# Fitting a nanobody to the helices of a DUF86 protein

A lysine reaches out from a helical face of the target, a DUF86 domain-containing protein from the Bacteroidota/Chlorobiota group. Its long carbon stem and positively charged tip offer a binder both nonpolar and polar chemistry. Leucines, glutamates, a tyrosine and a histidine share the same site.

Target sequence: MFEEEEESNKVKKSALFIKANEIYVLVSKIASLIPEEDSLLSSFRDIIIEDAFTICSKVAGAYNSDIYEVRMESAVLIRKAALDLKLQYHNLKAFEFREIEYYPLIIGHIEEFRLLFLDWVDTFDETDKLEDEWGLFS

Starting nanobody (VHH): EVQLVESGGGLVQPGGSLRLSCAASGYTSSIFLMGWYRQAPGKGREFVAAITTSGNTAYADSVKGRFTISRDNSKNTVYLQMNSLRAEDTAVYYCAADRGGTPLMDYWGQGTQVTVSS

Here is the predicted structure of the unmutated complex.
């Protein structure tokens, strides 16, 4: 019980989580500039918020895990969310989001996150593997 | 809370350069984003450039390659180096800062006039 609270605090103080949260805050603010009445743009608003949330939630859930497969599966999902978030620039631009000029700030933060992510992935220890019935981490 | 003071505006010829400064004071520890906006007579306020505390930048298409935003975090000051100035750059330039509220920019300076004229 005390260790669970202390480990949660360690994640929140990590550079990786702090940068993930900065991405989420920035994405949320830029998404709020997408007009609610524009149905073409509003679906992209929901997608970028979901991608940013996935980065945060998967970092929070996996950062202190001792299980290689859990960390790697989360890392793959984080990478997908980060790549999708970067690519959404093109849809928002193509559908003429008026405030698209802010989006490079998000992309820059994702690149900073990626460098921290590399340091995190480097800590993964394959000797902590569990048997995977689906054959992905054998 | 936070006060933003712009300086460096003035009259300049086409093709000339100016450097704007914006100093932030007050409770500045959580400023995440600072930037520059401009408003020409009879027009709405438009985005010019923004910079995060880590140095990531964004620019309006109309100023890319001519303007450079930079930041001195030790002084809580942002700069806008404006090169190759054109008559259409004539505007009041406003500094803005974000501390995580809504809308995107929470605090605004009083503005500094930039006039590009022969």
């Amino acid at each position: 019980m005390f260790e669970e609270e202390e480990e949660s605090n360690k994640v929140k103080k990590s550079a990786l989580f702090i940068k993930a949260n900065e991405i989420y805050v920035l994405v949320s603010k830029i998404a709020s500039l997408i007009p609610e009445e524009d149905s073409l743009l509003s679906s992209f608003r929901d997608i970028i918020i979901e991608d940013a949330f996935t980065i945060c939630s998967k970092v929070a859930g996996a950062y202190n895990s001792d299980i290689y497969e859990v960390r790697m599966e989360s890392a793959v999902l984080i990478r997908k969310a980060a790549l999708d978030l970067k690519l959404q620039y093109h849809n928002l631009k193509a559908f003429e989001f008026r405030e698209i000029e802010y989006y490079p700030l998000i992309i820059g933060h994702i690149e900073e996150f990626r460098l921290l992510f590399l340091d995190w992935v480097d800590t993964f220890d394959e000797t902590d593997k569990l048997e995977d019935e689906w054959g992905l981490f054998s | 809370e936070v006060q933003l003071v712009e300086s460096g505006g003035g009259l300049v010829q086409p093709g000339g350069s100016l450097r704007l400064s914006c100093a932030a004071s007050g409770y500045t520890s959580s400023i995440f984003l600072m930037g520059w906006y401009r408003q020409a007579p009879g027009k709405g306020r438009e985005f010019v450039a923004a910079i995060t505390t880590s140095g990531n930048t964004a620019y309006a298409d109309s100023v890319k390659g001519r303007f450079t935003i930079s930041r001195d975090n030790s002084k809580n000051t942002v700069y806008l180096q404006m090169n190759s100035l054109r008559a259409e750059d004539t505007a009041v330039y406003y500094c803005a800062a974000d501390r995580g509220g809504t809308p995107l920019m929470d605090y605004w300076g009083q503005g500094t006039q930039v006039t590009v004229s022969s």

In each round, a script made a mutation in the parent, meaning the best design so far. Every structure here, and every judgment of whether binding rose or fell, came from computation rather than measurement. Residues are numbered sequentially along each chain, not by an antibody scheme.

In the starting model, the nanobody's CDR3 loop met that lysine, Lys29. CDR1 lay against the target's Glu22, Leu26, Leu105 and His109, while CDR2 followed the helix from Leu105 to Glu112. The framework reached the target's Glu101 and Tyr102.

## Round 1: S54Y

S54Y rendered the nanobody a much weaker binder in the prediction. In the parent, Ser54 of CDR2 made a hydrogen bond to the target's Glu112, but with tyrosine there, the complex could not be modelled reliably. Tyrosine carries its hydroxyl at the end of a large ring, probably too far out to serve the same purpose.

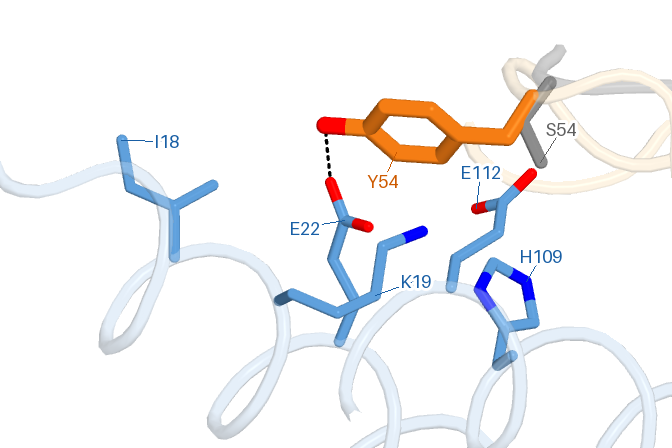
S54Y, with the old side chain in gray, the new one in orange, and target residues including Lys19, Glu22, His109 and Glu112 in blue. The close-ups each come from a single predicted structure, whose polar contacts are dashed; only those that persist from model to model count as bonds in the text.

## Round 2: N56G

The computed verdict on N56G was sharply reduced binding. Asn56, also in CDR2, had rested against the target's Gly108 and hydrogen-bonded to His109 and Glu112. The variant had no trustworthy placement. A glycine in a target helix leaves room for a partner's side chain, and facing it with another glycine may have left that space empty.

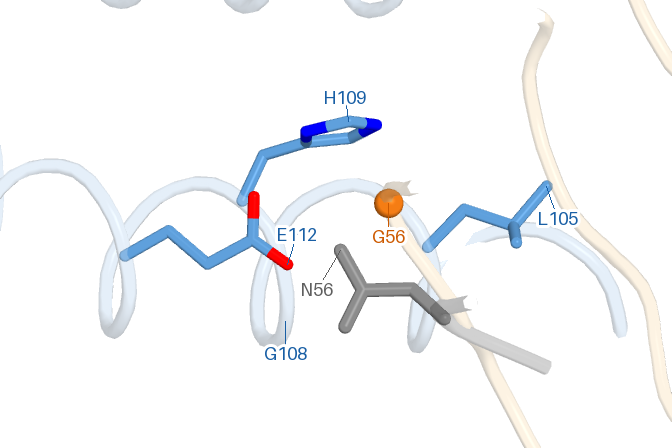
N56G beside the target's Leu105, Gly108, His109 and Glu112.

## Round 3: S54G

Between S54G and the parent, the predicted binding advantage went to the parent. The mutation removed the hydroxyl that had bonded to the target's Glu112, and the nanobody's position became uncertain. Losing that bond is a plausible cause, perhaps along with a floppier CDR2.

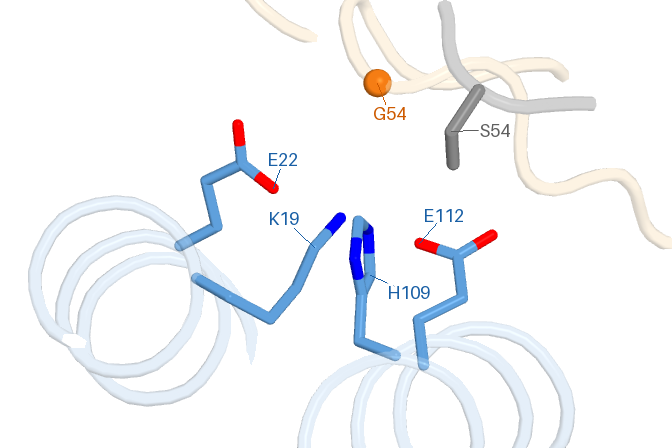
S54G with the target's Lys19, Glu22, His109 and Glu112.

## Round 4: D98K

Engineered into the parent, D98K was predicted to loosen binding greatly. Asp98 in CDR3 had lain against the target's Lys29 and formed a salt bridge with it. No dependable complex emerged for the variant, but reversing the charge would be expected to turn that attraction into repulsion.

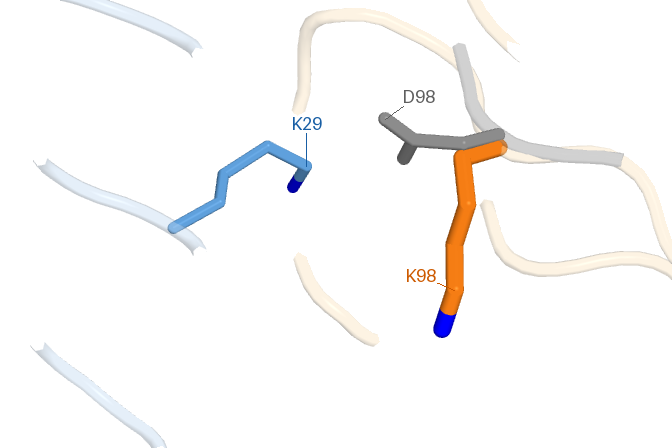
D98K overlaid on the parent's pose, next to the target's Lys29.

## Round 5: S54T

S54T left the nanobody with lower predicted affinity. Threonine kept a hydroxyl like the one Ser54 offered to the target's Glu112, yet the variant could not be placed with confidence. Its extra methyl group may have crowded the site or turned the hydroxyl away. Together with tyrosine and glycine, this suggested that the position needed both a hydroxyl and a very small side chain.

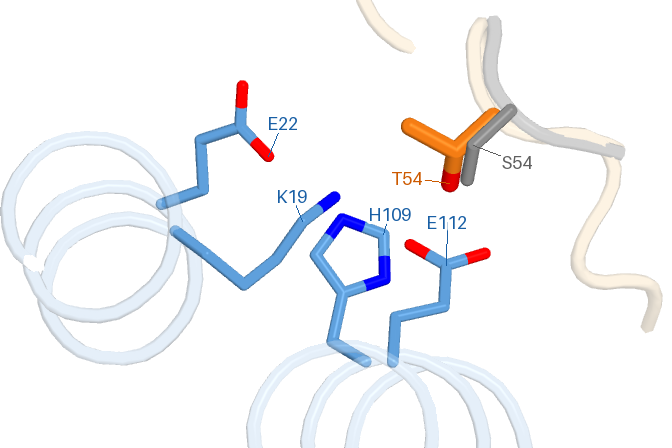
S54T overlaid on the parent's pose, with the target's Lys19, Glu22, His109 and Glu112.

## Round 6: G100W

For G100W, the verdict was reduced binding in the model. Gly100 of CDR3 had only grazed the target's Lys29, and the variant's structure was too uncertain to assign contacts to the tryptophan. The contacts therefore explain little, though the loop may have needed glycine's flexibility or small size.

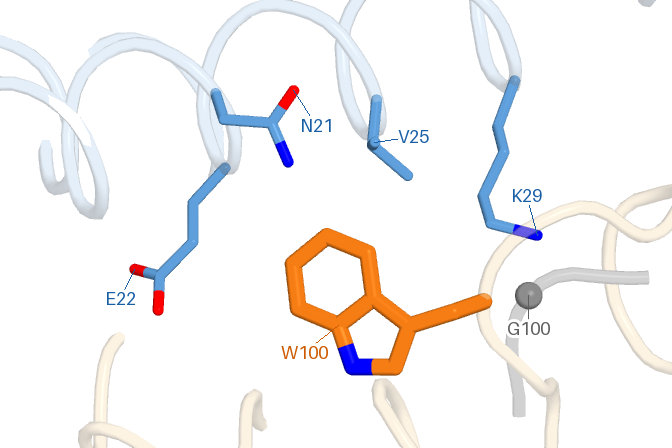
G100W near the target's Asn21, Glu22, Val25 and Lys29.

## Round 7: D98N

Set against D98N, the parent held a large advantage in predicted binding. Asparagine has nearly the shape of aspartate and can still hydrogen-bond, but it cannot make Asp98's salt bridge to the target's Lys29. Like D98K, this variant had no reliable binding mode, which pointed to the negative charge itself as the important feature.

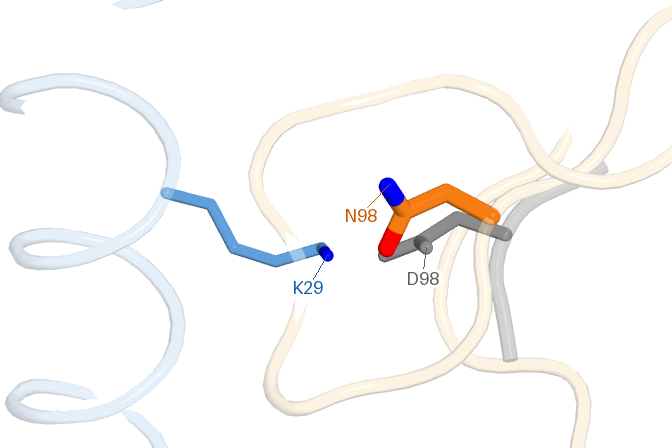
D98N superimposed on the parent's pose, beside the target's Lys29.

## Round 8: T102G

Introduced into the parent, T102G tightened predicted binding. Thr102 in CDR3 had made only glancing contact with the target's Lys29, whereas Gly102 hydrogen-bonded to it through the backbone. The neighbouring Gly101 lost its own backbone bond to that lysine, so the interaction effectively moved along the loop.

Glycine allows backbone angles that are difficult for threonine, and this may have let CDR3 settle around the lysine with less strain. The T102G variant became the parent.

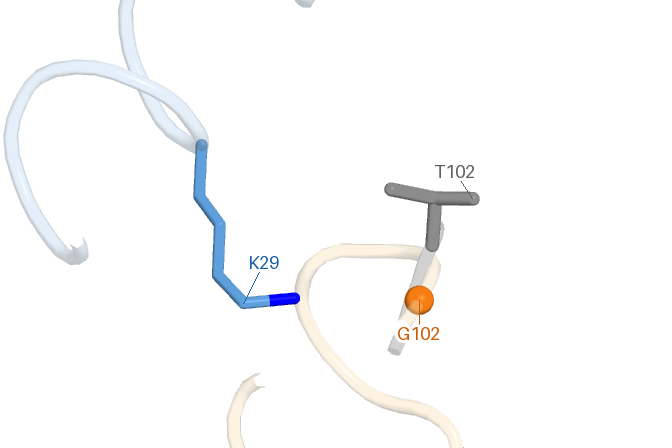
T102G and the target's Lys29.

## Round 9: L104N

L104N made the nanobody far less able to bind, according to the prediction. Leu104 of CDR3 had nestled against the target's Lys29 and Tyr102, and with asparagine no convincing complex was found. A lysine's stem and a tyrosine's ring are both nonpolar surfaces, which a polar amide would probably cover poorly.

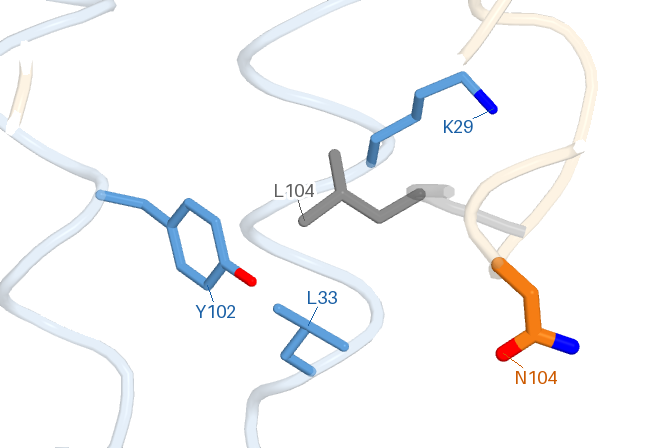
L104N overlaid on the parent's pose, with the target's Lys29, Leu33 and Tyr102.

## Round 10: N56D

The verdict on N56D was a steep fall in computed binding. In the current parent, Asn56 leaned on the target's Gly108 and His109 and hydrogen-bonded to Glu112. The variant's placement was unreliable. Aspartate cannot donate that bond, and its negative charge would likely be unwelcome so close to the glutamate.

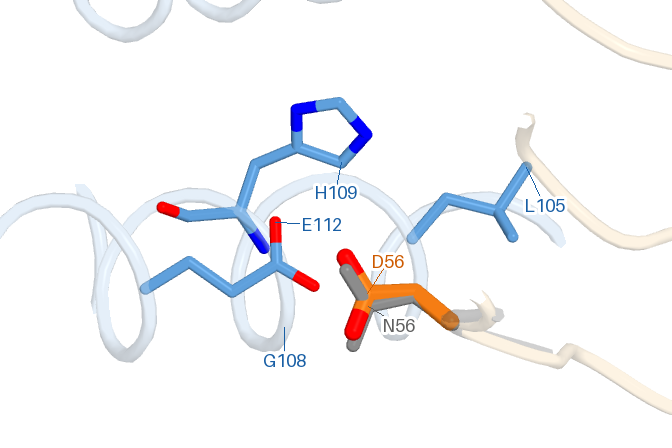
N56D laid onto the parent's pose, with the target's Leu105, Gly108, His109 and Glu112.

## Round 11: N56V

N56V against the parent ended with a large predicted advantage for the variant. Val56 gave up asparagine's hydrogen bond to the target's Glu112, kept the contact with Gly108 and His109, and also reached Leu105. Nearby, the nanobody's Thr52 gained a hydrogen bond to His109.

This spot appeared to reward nonpolar packing more than a polar bond. That reading fits the earlier variants too, since glycine offered nothing to fill the space and aspartate put a charge in it. N56V was carried forward with T102G.

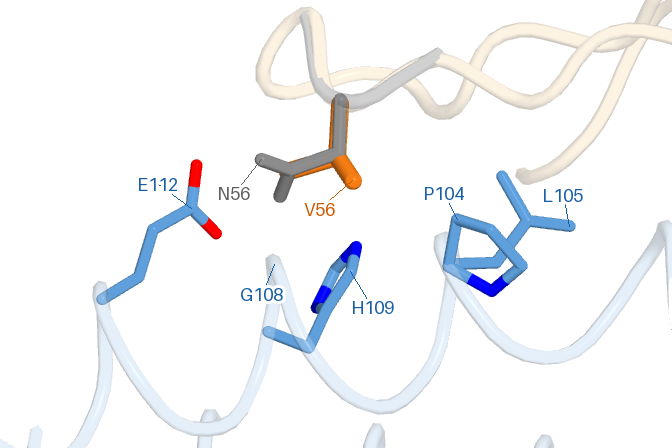
N56V among the target's Pro104, Leu105, Gly108, His109 and Glu112.

## Round 12: L33I

Built into this parent, L33I strengthened modelled binding. Leu33 in CDR1 had touched the target's Leu105, while Ile33 lay against Leu26 instead. Elsewhere, the nanobody's Phe32 picked up contact with the target's Val25, and its Ala58 with the target's Pro104.

Leucine and isoleucine differ only in where they branch, so the gain probably came from shape and a slightly different seating of the nanobody. L33I joined N56V and T102G in the parent.

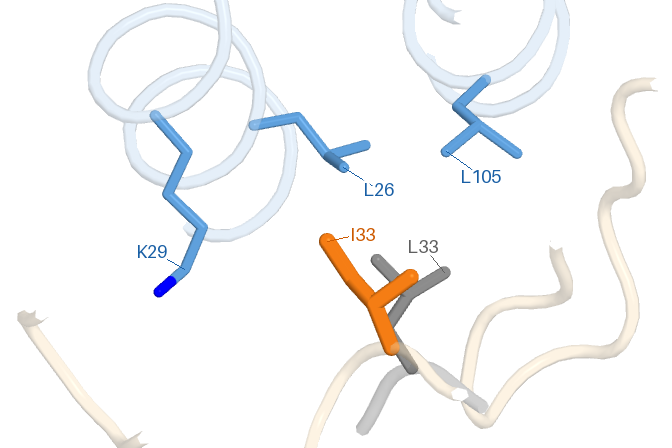
L33I with the target's Leu26, Lys29 and Leu105.

## Round 13: A50S

A50S rendered the nanobody a much poorer binder in the computation. Ala50 of CDR2 had merely brushed the target's Leu105, and the serine variant could not be positioned reliably. So light a contact does not explain so large a loss. One possibility is that the new hydroxyl was stranded in nonpolar surroundings without a bonding partner.

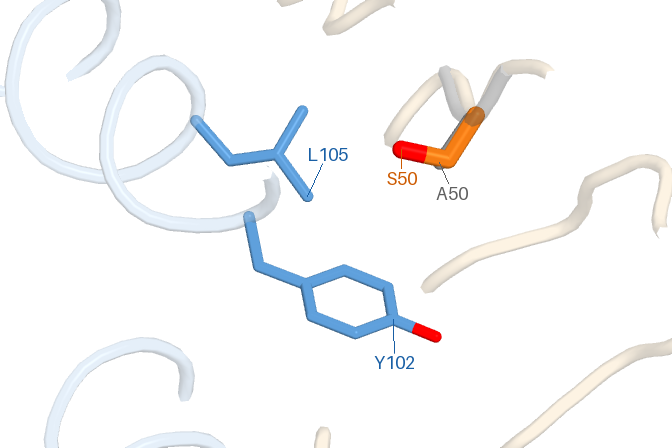
A50S overlaid on the parent's pose, near the target's Tyr102 and Leu105.

## Round 14: F32M

On F32M, the prediction came back as reduced binding. The ring of Phe32 in CDR1 had spanned the target's Glu22, Val25, Leu26 and His109. Methionine stayed against Glu22 and Val25 but lost Leu26 and His109. A slender, flexible chain apparently could not cover the same surface as a broad, flat ring.

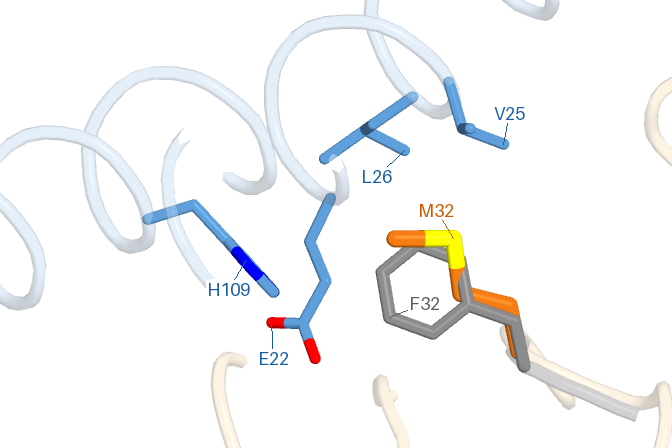
F32M facing the target's Glu22, Val25, Leu26 and His109.

## Round 15: F32L

Comparing F32L with the parent gave the parent a wide lead in predicted binding. Of the patch that Phe32 had covered, leucine only skimmed the target's Val25. The nanobody's Ile33 gained contact with the target's Leu105, but this did not compensate. Being hydrophobic seemed insufficient at position 32, and leucine's shorter reach may explain why it fared worse than methionine.

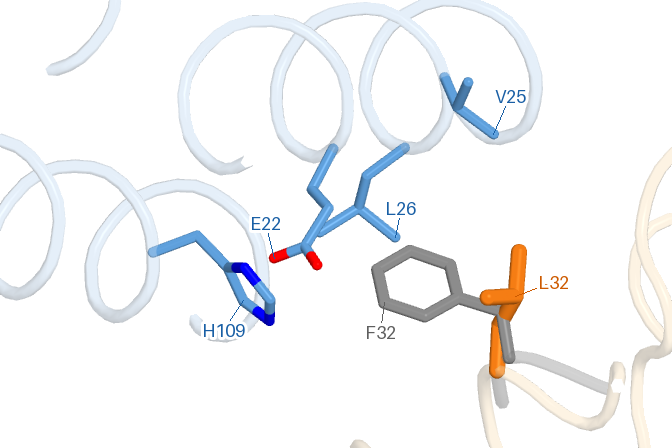
F32L with the target's Glu22, Val25, Leu26 and His109.

## Round 16: D98R

Placed in the parent, D98R was computed to weaken binding severely. It removed Asp98's salt bridge to the target's Lys29, and no credible arrangement of the complex remained. As with lysine at this position, a positive side chain facing a positive partner was the likely problem, on top of the lost attraction.

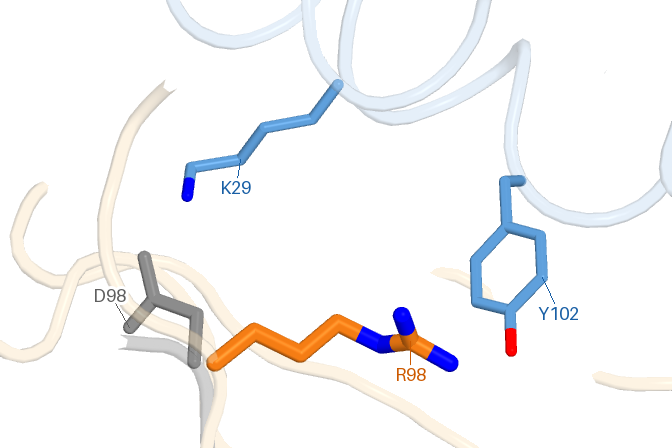
D98R superimposed on the parent's pose, with the target's Lys29 and Tyr102.

## Round 17: G102S

G102S left the nanobody with weaker predicted binding. Ser102 kept glycine's backbone hydrogen bond to the target's Lys29, but the nanobody's Leu104 lost contact with that lysine while its Ile33 gained it. Both serine and threonine thus trailed glycine, suggesting that even a small side chain here disturbed the fit of CDR3. The parent kept Gly102.

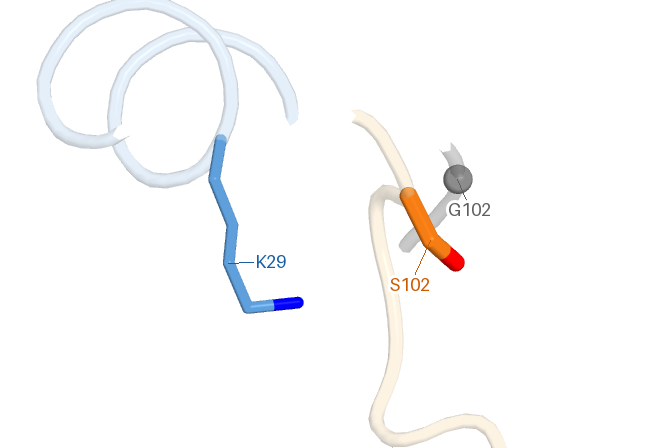
G102S beside the target's Lys29.

## The design with L33I/N56V/T102G

The best design overall carried L33I/N56V/T102G. It was predicted to bind far better than the starting nanobody, and its interface was modelled with confidence.

Final sequence: EVQLVESGGGLVQPGGSLRLSCAASGYTSSIFIMGWYRQAPGKGREFVAAITTSGVTAYADSVKGRFTISRDNSKNTVYLQMNSLRAEDTAVYYCAADRGGGPLMDYWGQGTQVTVSS

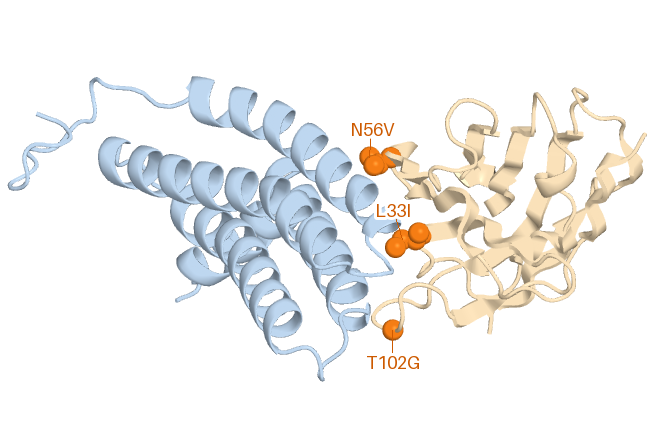
The whole final complex, with the target in pale blue, the nanobody in pale orange and the L33I/N56V/T102G changes as orange spheres.

## What this target wants from a binder

Around the target's Lys29, the predictions favored a negative charge at nanobody position 98 and a nonpolar leucine at 104, which also met the target's Tyr102. They preferred glycine at 100 and 102, where the backbone hydrogen-bonded to the lysine in the final model.

Across the nonpolar surface, they favored particular shapes. A broad aromatic ring at nanobody position 32 stretched from the target's Glu22 to His109, isoleucine at 33 met Leu26, and valine at 56 sat over Leu105, Gly108 and His109. At position 54 they favored serine, whose small hydroxyl could bond to the target's His109 and Glu112. The nanobody's Thr52 and Ala58, along with framework residues Tyr37, Phe47 and Asp61, completed the interface, but their preferences went untested.

The predictions argued against a neutral or positive residue at 98, a polar one at 104, glycine or a negative charge at 56, and trading the ring at 32 for an aliphatic chain. They also disfavored added bulk at 54, 100 and 102, and even an extra hydroxyl on the nanobody's Ala50.